The binder covered a surface of a 4Fe-4S ferredoxin from Desulfurococcaceae made of a loop near the start of the chain, a short helix and the edges of neighbouring loops and strands. The binder was an antibody Fv. Its structures and all effects on binding were computed, not measured.

Target sequence: MYILPRLIDVNAKASILREAKRILVAGRCVESEHREILEEVAGKGGYVVLTACPEAEHVNMLGFKLAGILARGSYEEVAVLTVDGSLHCTQLHWMLEEVCKISGKCPARRHIVIYKGKPREISVEAVKASRFLYRVDKLLGSSGGAPVD

Starting Fv: VH: EVQLQESGPSLVKPSQTLSLTCSVTGDSDTNKSISWIRKFPGNKLEYMGYIKSLGDTYYHPSLKSRISITRDTSKNQYYLQLNSVTTEDTATYYCARFGYDYWGQGTSVTVSS VL: DIVLTQSPATLSVTPGDSVSLSCRASQSVVNLLHWYQQKSHESPRLLIKYASALESGIPSRFSGSGSGTDFTLSINSVETEDFGMYFCQQLYDEPSTFGGGTKLEIK

Structure prediction before any mutation:
């Protein structure tokens, strides 16, 4: 089976990265379980696609590598694609937000989750709120207690 | 359907400037970069450089002093300029878009007096 | 610059034979290596991305394997339309470089 390049393995000045307009970081479970959705999201949008797995790879090193890539190239967008509710891959969304804070000038960001078999865009605000269980708890109360499942 | 087409002179004299145009049609995504690659006699391929959708460029270090890659986004055209050519610049010149899934048909350029 | 060495330089086969073409890098390129076919008077055609991913529209008789420094393009049961030049390209480091090519010809 084919394997997309791993974020942790690439040279930050790799020609395949620096030629690209956009970077897509996909959870490795997306490559193995949702290949058609990955191809749909990456489409004809000038993405170079890299995989990451925070279960197998330290999220701090993934973040440091991504920050190095952004410092060594000029990109219009960085996107993260994960399976929603994934125990470890959800960290990739938080990682992108942290990389943007430390990089000084972050390109446009997209956060995409696969929920019920479809790719769903989520806001930066939702990603940020998800780090704070108290804020999520308050929001559920304010929205009238809609089931989370 | 995406098509790339190179155009320009087939014969250039030594010390002159080689100027080529890559015209892109049928691409709904005009935001991809364009790379220039040449093939020498003897089937050796050389990556020359690229220009990105926002105008950033990269040039092969051996060509950096004499190469220029530019674009006109209103015409969806990309330009290669190679100054001070010698007979060693005789090659078939290709343009290719990011992903290398579409290449032009190539244009043969001979440098001789 | 990363040097890609392809072997053999020429491979003569009969249609129906299975063949393997080698590309060896002077340093690790991980899996950032593409394979191309180029027939006479045509532009290169992308066959394999990232060492092993078959490009859309390419026949399944083509496959790629390897990582690091040693890469193989395999053609299972060569057909008459497969004769031509084959090139590897690394995209791991700038400048991107190509191998010298392997000519696949009819015996």
């Amino acid at each position: 089976m084919y394997i997309l390049p791993r974020l942790i393995d690439v040279n930050a000045k790799a020609s395949i990265l620096r030629e690209a307009k956009r970077i897509l970081v996909a959870g490795r479970c997306v490559e193995s379980e949702h290949r058609e959705i990955l191809e749909e999201v990456a489409g004809k949008g000038g993405y170079v696609v890299l995989t990451a797995c925070p279960e197998a790879e330290h999220v701090n090193m993934l973040g440091f590598k991504l920050a190095g890539i952004l410092a060594r190239g000029s990109y219009e967008e960085v996107a993260v694609l994960t399976v929603d509710g994934s125990l470890h891959c959800t960290q990739l969304h938080w990682m992108l937000e942290e990389v943007c804070k430390i990089s000084g000038k972050c390109p446009a960001r997209r956060h995409i989750v696969i929920y019920k078999g479809k790719p769903r865009e989520i806001s930066v605000e939702a990603v940020k709120a998800s780090r704070f269980l108290y804020r999520v708890d308050k929001l559920l109360g304010s929205s009238g207690g809609a089931p989370v499942d | 359907e995406v098509q790339l087409q190179e155009s320009g002179p087939s014969l250039v004299k030594p010390s002159q400037t080689l100027s080529l145009t890559c015209s892109v049609t049928g691409d709904s995504d005009t935001n991809k970069s364009i790379s220039w690659i040449r093939k020498f006699p003897g089937n050796k391929l050389e990556y020359m450089g690229y220009i990105k959708s926002l105008g950033d460029t990269y040039y092969h270090p051996s060509l950096k002093s004499r190469i220029s890659i530019t674009r006109d986004t209103s015409k969806n055209q990309y330009y290669l300029q190679l100054n001070s050519v010698t007979t060693e610049d005789t090659a078939t010149y290709y343009c290719a878009r990011f992903g290398y899934d579409y290449w032009g048909q190539g244009t043969s350029v001979t440098v001789s007096s | 610059d990363i040097v890609l060495t392809q072997s053999p330089a020429t491979l003569s086969v009969t249609p129906g034979d299975s063949v393997s073409l080698s590309c060896r890098a002077s340093q690790s390129v991980v899996n950032l290596l593409h394979w191309y076919q180029q027939k006479s008077h045509e532009s290169p055609r992308l066959l394999i991305k990232y060492a092993s991913a078959l490009e859309s529209g390419i026949p399944s008789r083509f496959s790629g394997s390897g990582s690091g420094t040693d890469f193989t393009l395999s053609i299972n049961s060569v057909e008459t339309e497969d004769f031509g030049m084959y090139f590897c390209q690394q995209l791991y480091d700038e400048p991107s470089t190509f191998g010298g090519g392997t000519k696949l010809e009819i015996k």

Residues are numbered sequentially along each chain. H: and L: mark the antibody's heavy and light chains, and target residues have no prefix. At the outset, the light chain lay over the hydrophobic L4, P5 and I16 and reached N11 and R18. The heavy chain surrounded the helix residue E19 and extended to K21, S74 and E76. Each design was built from, and compared with, the best design so far.

The H:D56→Q + L:L91→N design was predicted to bind more weakly than the starting Fv. H:Q56 still hydrogen-bonded to S74, and L:N91 in CDR-L3 kept the backbone bonds to S15 and I16. Further along that loop, however, L:Y92 lost V10 and L:D93 lost N11. The loop may have shifted, though neither substitution could be singled out.

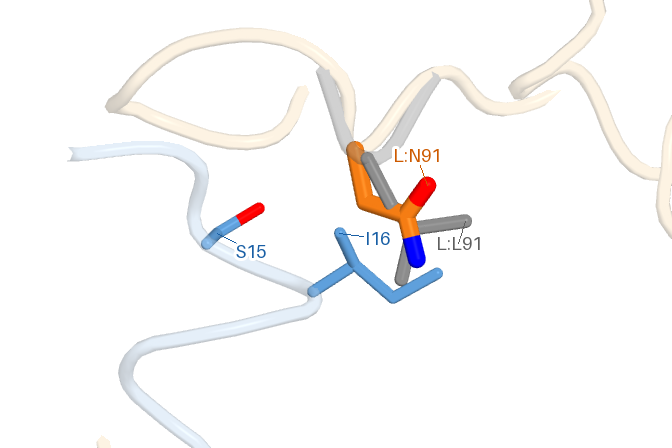
L:L91→N beside S15 and I16, with the old side chain in gray, the new one in orange and target residues in blue. Throughout, dashed lines are the polar contacts of just the one model drawn; some don't hold up in repeat predictions, and the text doesn't count them.

H:D29→Y + L:Y50→F also gave the weaker binder in the model. H:Y29 only grazed K44, from a position that had made no lasting contact. In CDR-L2, phenylalanine kept the tyrosine's packing on L4 and P5 but lost I16, while L:Y92 came away from V10. Poorer hydrophobic coverage was a plausible cause.

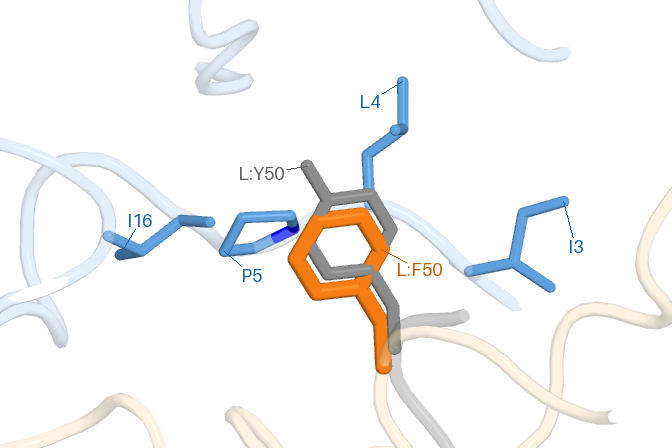
L:Y50→F with I3, L4, P5 and I16.

L:E94→R was expected to leave the antibody far less able to bind. The CDR-L3 glutamate had rested against S15 and R18, forming a salt bridge with the latter. The arginine could not be placed with confidence, but a positive charge here would probably repel R18.

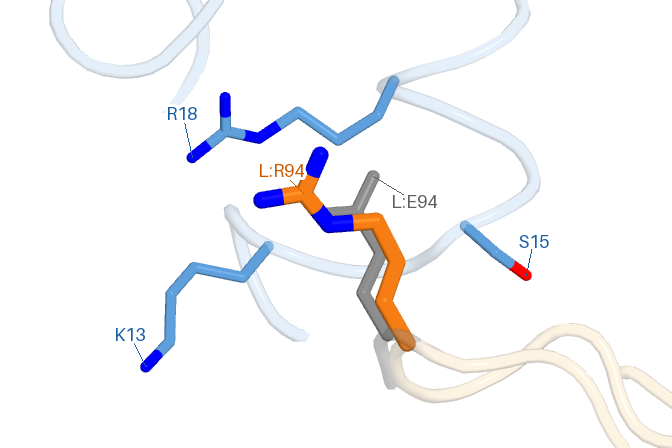
L:E94→R with K13, S15 and R18.

Predicted affinity for H:N31→Q + L:Y92→N was improved, and this became the best design so far. H:Q31 in CDR-H1 stayed against K21 but lost the hydrogen bond to it. L:N92 traded the tyrosine's packing on V10 and N11 for hydrogen bonds to N11, and L:L32 picked up V10. A small amide may suit this target loop, although the two substitutions shared the credit.

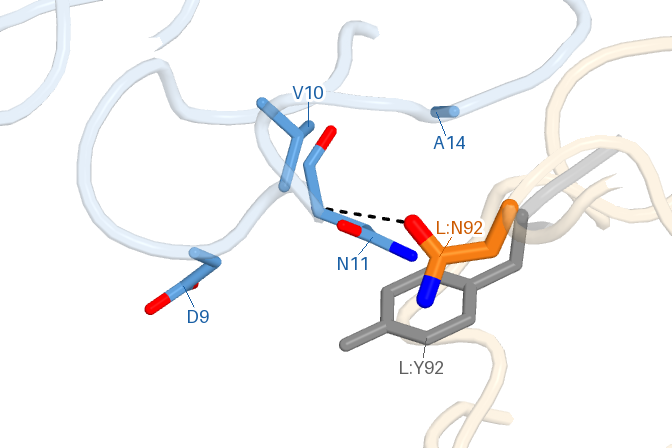
L:Y92→N with D9, V10, N11 and A14.

The L:H34→V + L:E94→D design differed little from the best design so far in computed binding and was set aside. Valine gave up a marginal contact with I16, and L:Y50 gained Y2. Aspartate, though shorter than glutamate, preserved the salt bridge to R18, suggesting that charge mattered more than length.

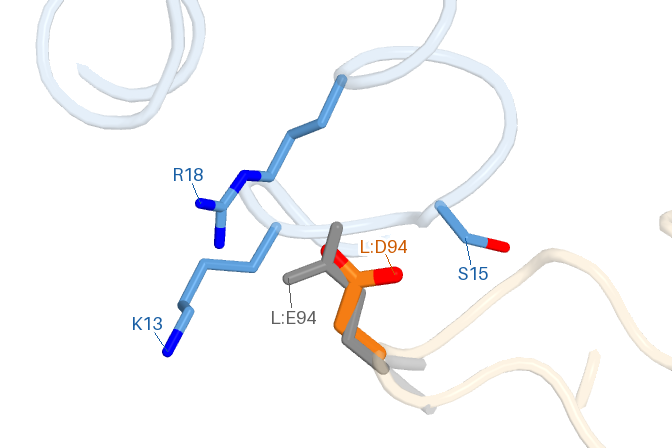
L:E94→D with K13, S15 and R18.

L:S96→N was modelled as neither stronger nor weaker and was not kept. The CDR-L3 serine had only brushed S15, whereas asparagine hydrogen-bonded to E19. A new hydrogen bond need not pay, since both partners must give up water to form it.

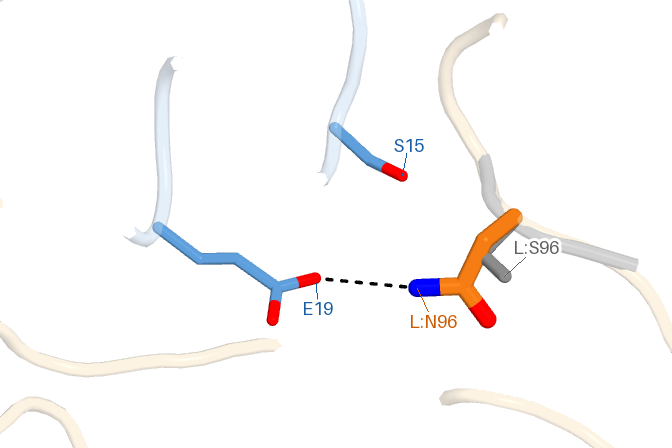
L:S96→N with S15 and E19.

H:S33→G + H:F98→S was predicted to leave the Fv less able to bind. Glycine lost the serine's bond to the E19 backbone. In CDR-H3, a ring spanning E19, A20, G46 and Y47 gave way to a hydroxyl bonded to E19, and H:S53 also lost its bond to E76. The new polar contact apparently could not repay these losses.

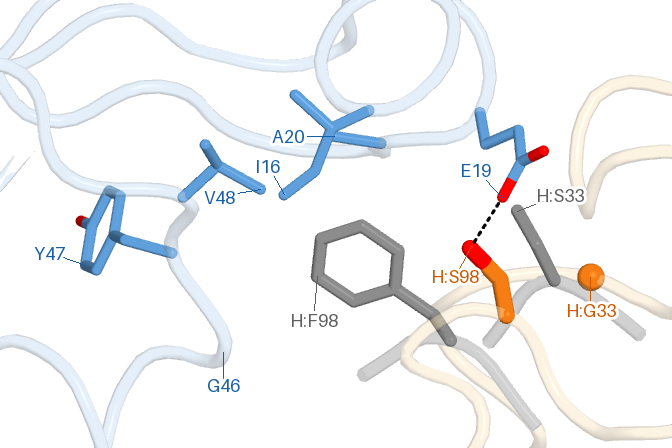
H:F98→S + H:S33→G with I16, E19, A20, G46, Y47 and V48.

Computed affinity for H:Y100→F + L:S52→R was essentially unaltered, and neither was retained. The CDR-H3 ring still lay against E19 without its hydrogen bond, so the hydroxyl seemed dispensable. Position L:52 remained at the fringe, with arginine just reaching M1 and I3.

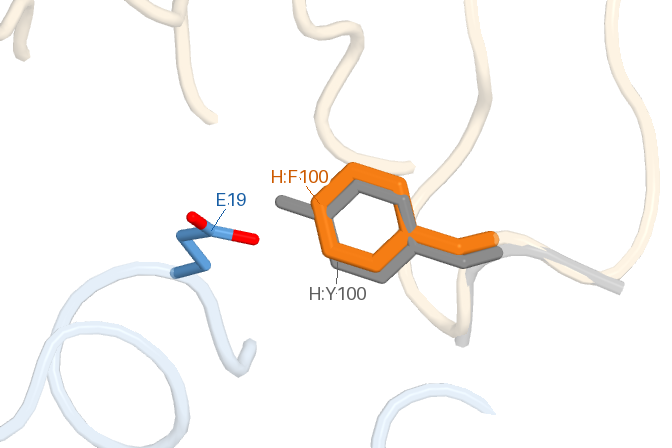
H:Y100→F with E19.

The L:L91→Q design was a stronger binder in the prediction and became the best design so far. Glutamine kept the leucine's backbone bonds to S15 and I16 and its packing on I16, and added a hydrogen bond to E19. Its length probably let it do both jobs, whereas the shorter asparagine tried earlier had made no bond to E19.

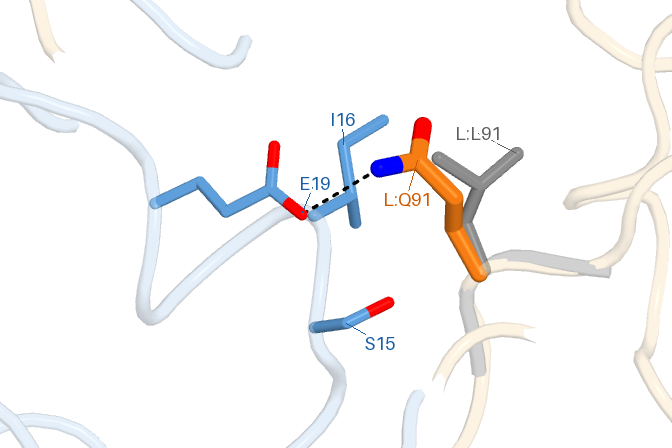
L:L91→Q with S15, I16 and E19.

H:Y100→L + L:Y50→L came out weaker in the model. H:L100 no longer held E19, and L:L50 kept only P5 from a patch that had included Y2, L4 and I16. Contacts of H:F98 with Y47 and L:L32 with V10 also disappeared. Leucine seemed to lack the reach and flat face of the rings it replaced.

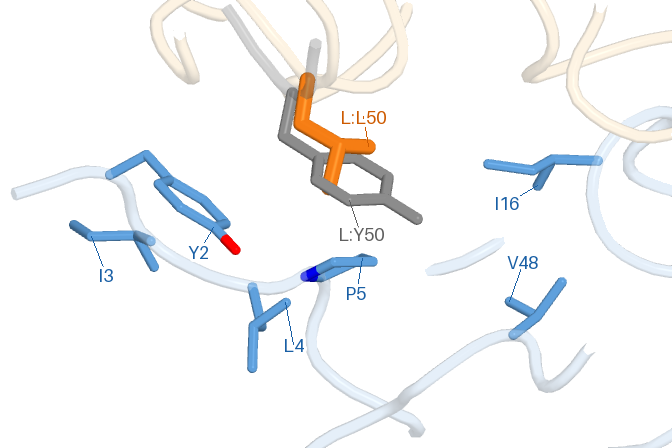
L:Y50→L with Y2, I3, L4, P5, I16 and V48.

H:S33→K + L:N31→S was expected to leave the antibody much less able to bind. Lysine exchanged the bond to the E19 backbone for a salt bridge with its side chain, and H:Y50 lost its packing on R18. In CDR-L1, serine gave up the asparagine's bond to the I3 backbone and most of its contact with P5. Crowding around E19, the lost backbone bonds, or both may have outweighed the charge pair.

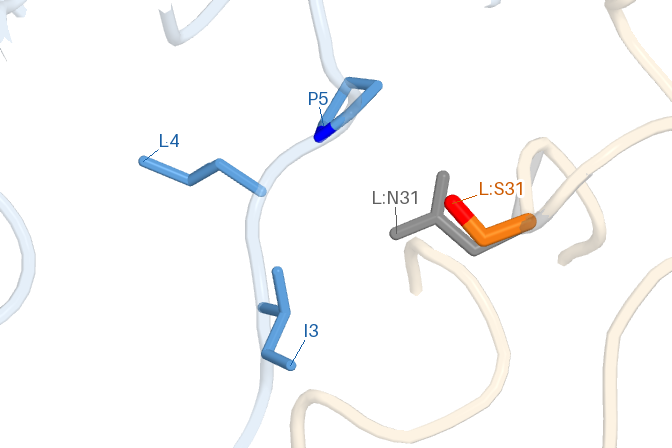
L:N31→S with I3, L4 and P5.

Predicted affinity for H:L54→H + L:E94→W was compromised. Histidine in CDR-H2 loosened the leucine's contact with E76. Tryptophan covered S15 and R18 but could form no salt bridge, and L:N31 lost P5. New contacts from H:Y50 to the E19 backbone and H:Y58 to R18 did not compensate, consistent with a need for acid at L:94.

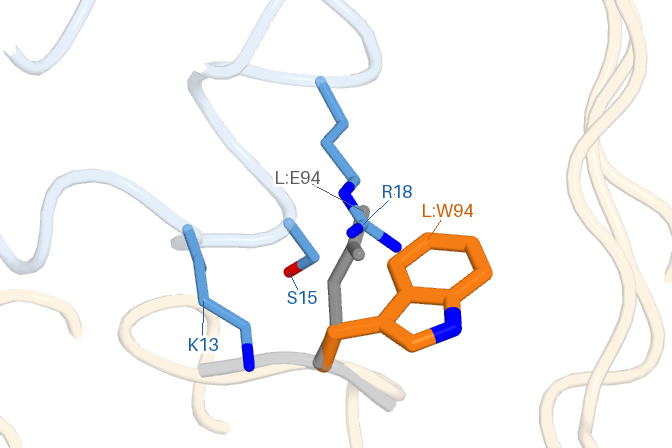
L:E94→W with K13, S15 and R18.

The L:A53→M + L:D93→Y design was computed to bind more strongly and became the best design so far. In CDR-L2, alanine had touched Y2, whereas methionine lay against the hydrophobic I3 and L4. L:Y93 packed on N11, giving up the aspartate's hydrogen bond there and a salt bridge to K13. Added nonpolar contact may have outweighed these polar losses.

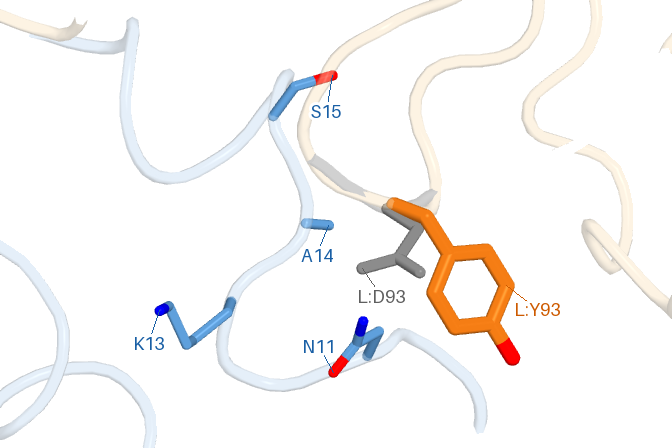
L:D93→Y with N11, K13, A14 and S15.

H:L54→R + L:Y93→D was neither stronger nor weaker in the prediction and was not carried forward. Arginine added a salt bridge to E76, and aspartate restored the hydrogen bond to N11. This hinted that L:M53 had supplied the preceding gain, although opposing effects here could have cancelled.

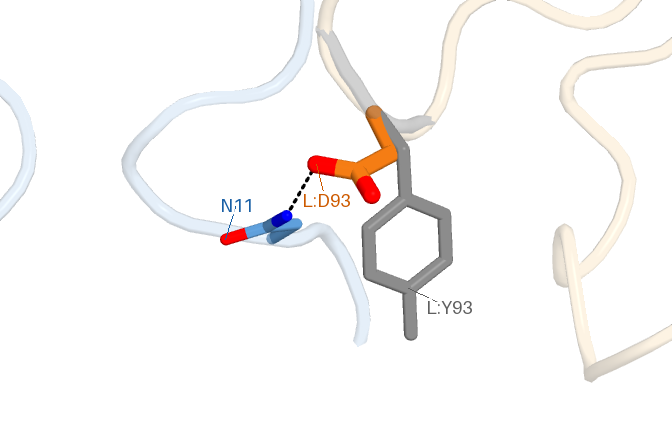
L:Y93→D with N11.

L:Q91→F + L:S96→I was modelled as leaving the Fv far less able to bind. Phenylalanine kept the contacts with S15 and I16 but lost the bond to E19, while isoleucine packed on S15. L:N31 lost P5 and L:L32 lost V10, although H:D29 gained a salt bridge to K21. Bulky nonpolar groups beside the charged E19 may have deprived it of polar partners and displaced the light chain.

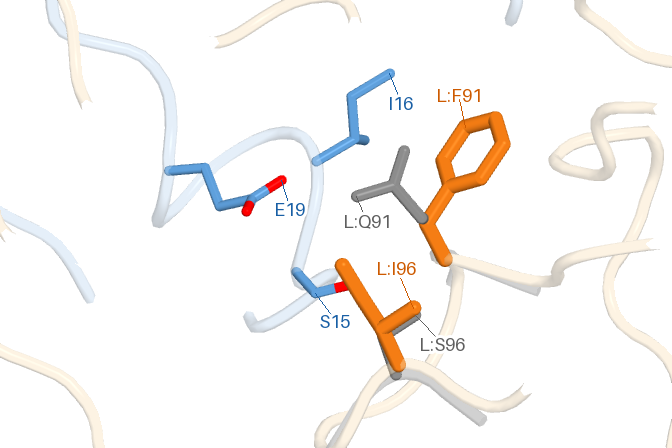
L:Q91→F + L:S96→I with S15, I16 and E19.

Expected affinity for H:L54→S was about the same, so leucine stayed. Serine scarcely reached E76, and H:K52 lost its packing on R18, yet neither change seemed to cost much.

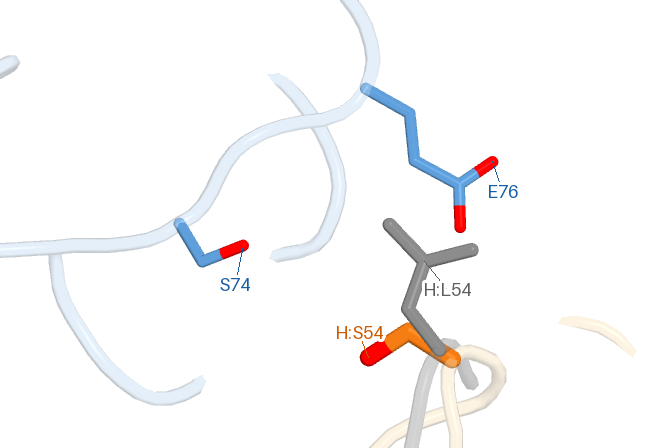
H:L54→S with S74 and E76.

The best design overall carried H:N31→Q + L:A53→M + L:L91→Q + L:Y92→N + L:D93→Y and was predicted to bind far better than the starting Fv. In its confidently modelled interface, H:Q31 hydrogen-bonded to R22.

Final Fv: VH: EVQLQESGPSLVKPSQTLSLTCSVTGDSDTQKSISWIRKFPGNKLEYMGYIKSLGDTYYHPSLKSRISITRDTSKNQYYLQLNSVTTEDTATYYCARFGYDYWGQGTSVTVSS VL: DIVLTQSPATLSVTPGDSVSLSCRASQSVVNLLHWYQQKSHESPRLLIKYASMLESGIPSRFSGSGSGTDFTLSINSVETEDFGMYFCQQQNYEPSTFGGGTKLEIK

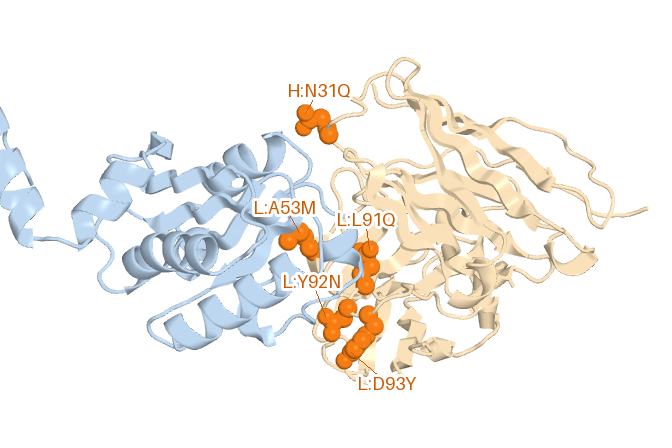
The final complex, with the target in pale blue, the binder in pale orange and side chains that differ from the start as orange spheres.

The predictions favored a binder anchored on the helix from S15 to E19. They called for an acid at L:94 facing R18, and for glutamine at L:91 to pack on I16 while bonding to E19, the only gain traced to a single substitution. Aromatic rings at H:98 and H:100 and serine at H:33 appeared to suit the surroundings of E19, alongside the untested hydrogen bonds of H:Y47, H:Y50 and H:K52. The stretch from I3 to P5 was best covered by L:N31, L:Y50 and L:M53, and N11 by asparagine at L:92, though this evidence came from paired substitutions. H:54 and L:93 seemed tolerant. The predictions argued against a positive or neutral residue in place of the acid at L:94, bulky hydrophobes at L:91 and L:96 together, smaller replacements for the interface rings, and giving up backbone bonds or broad packing for an extra polar contact.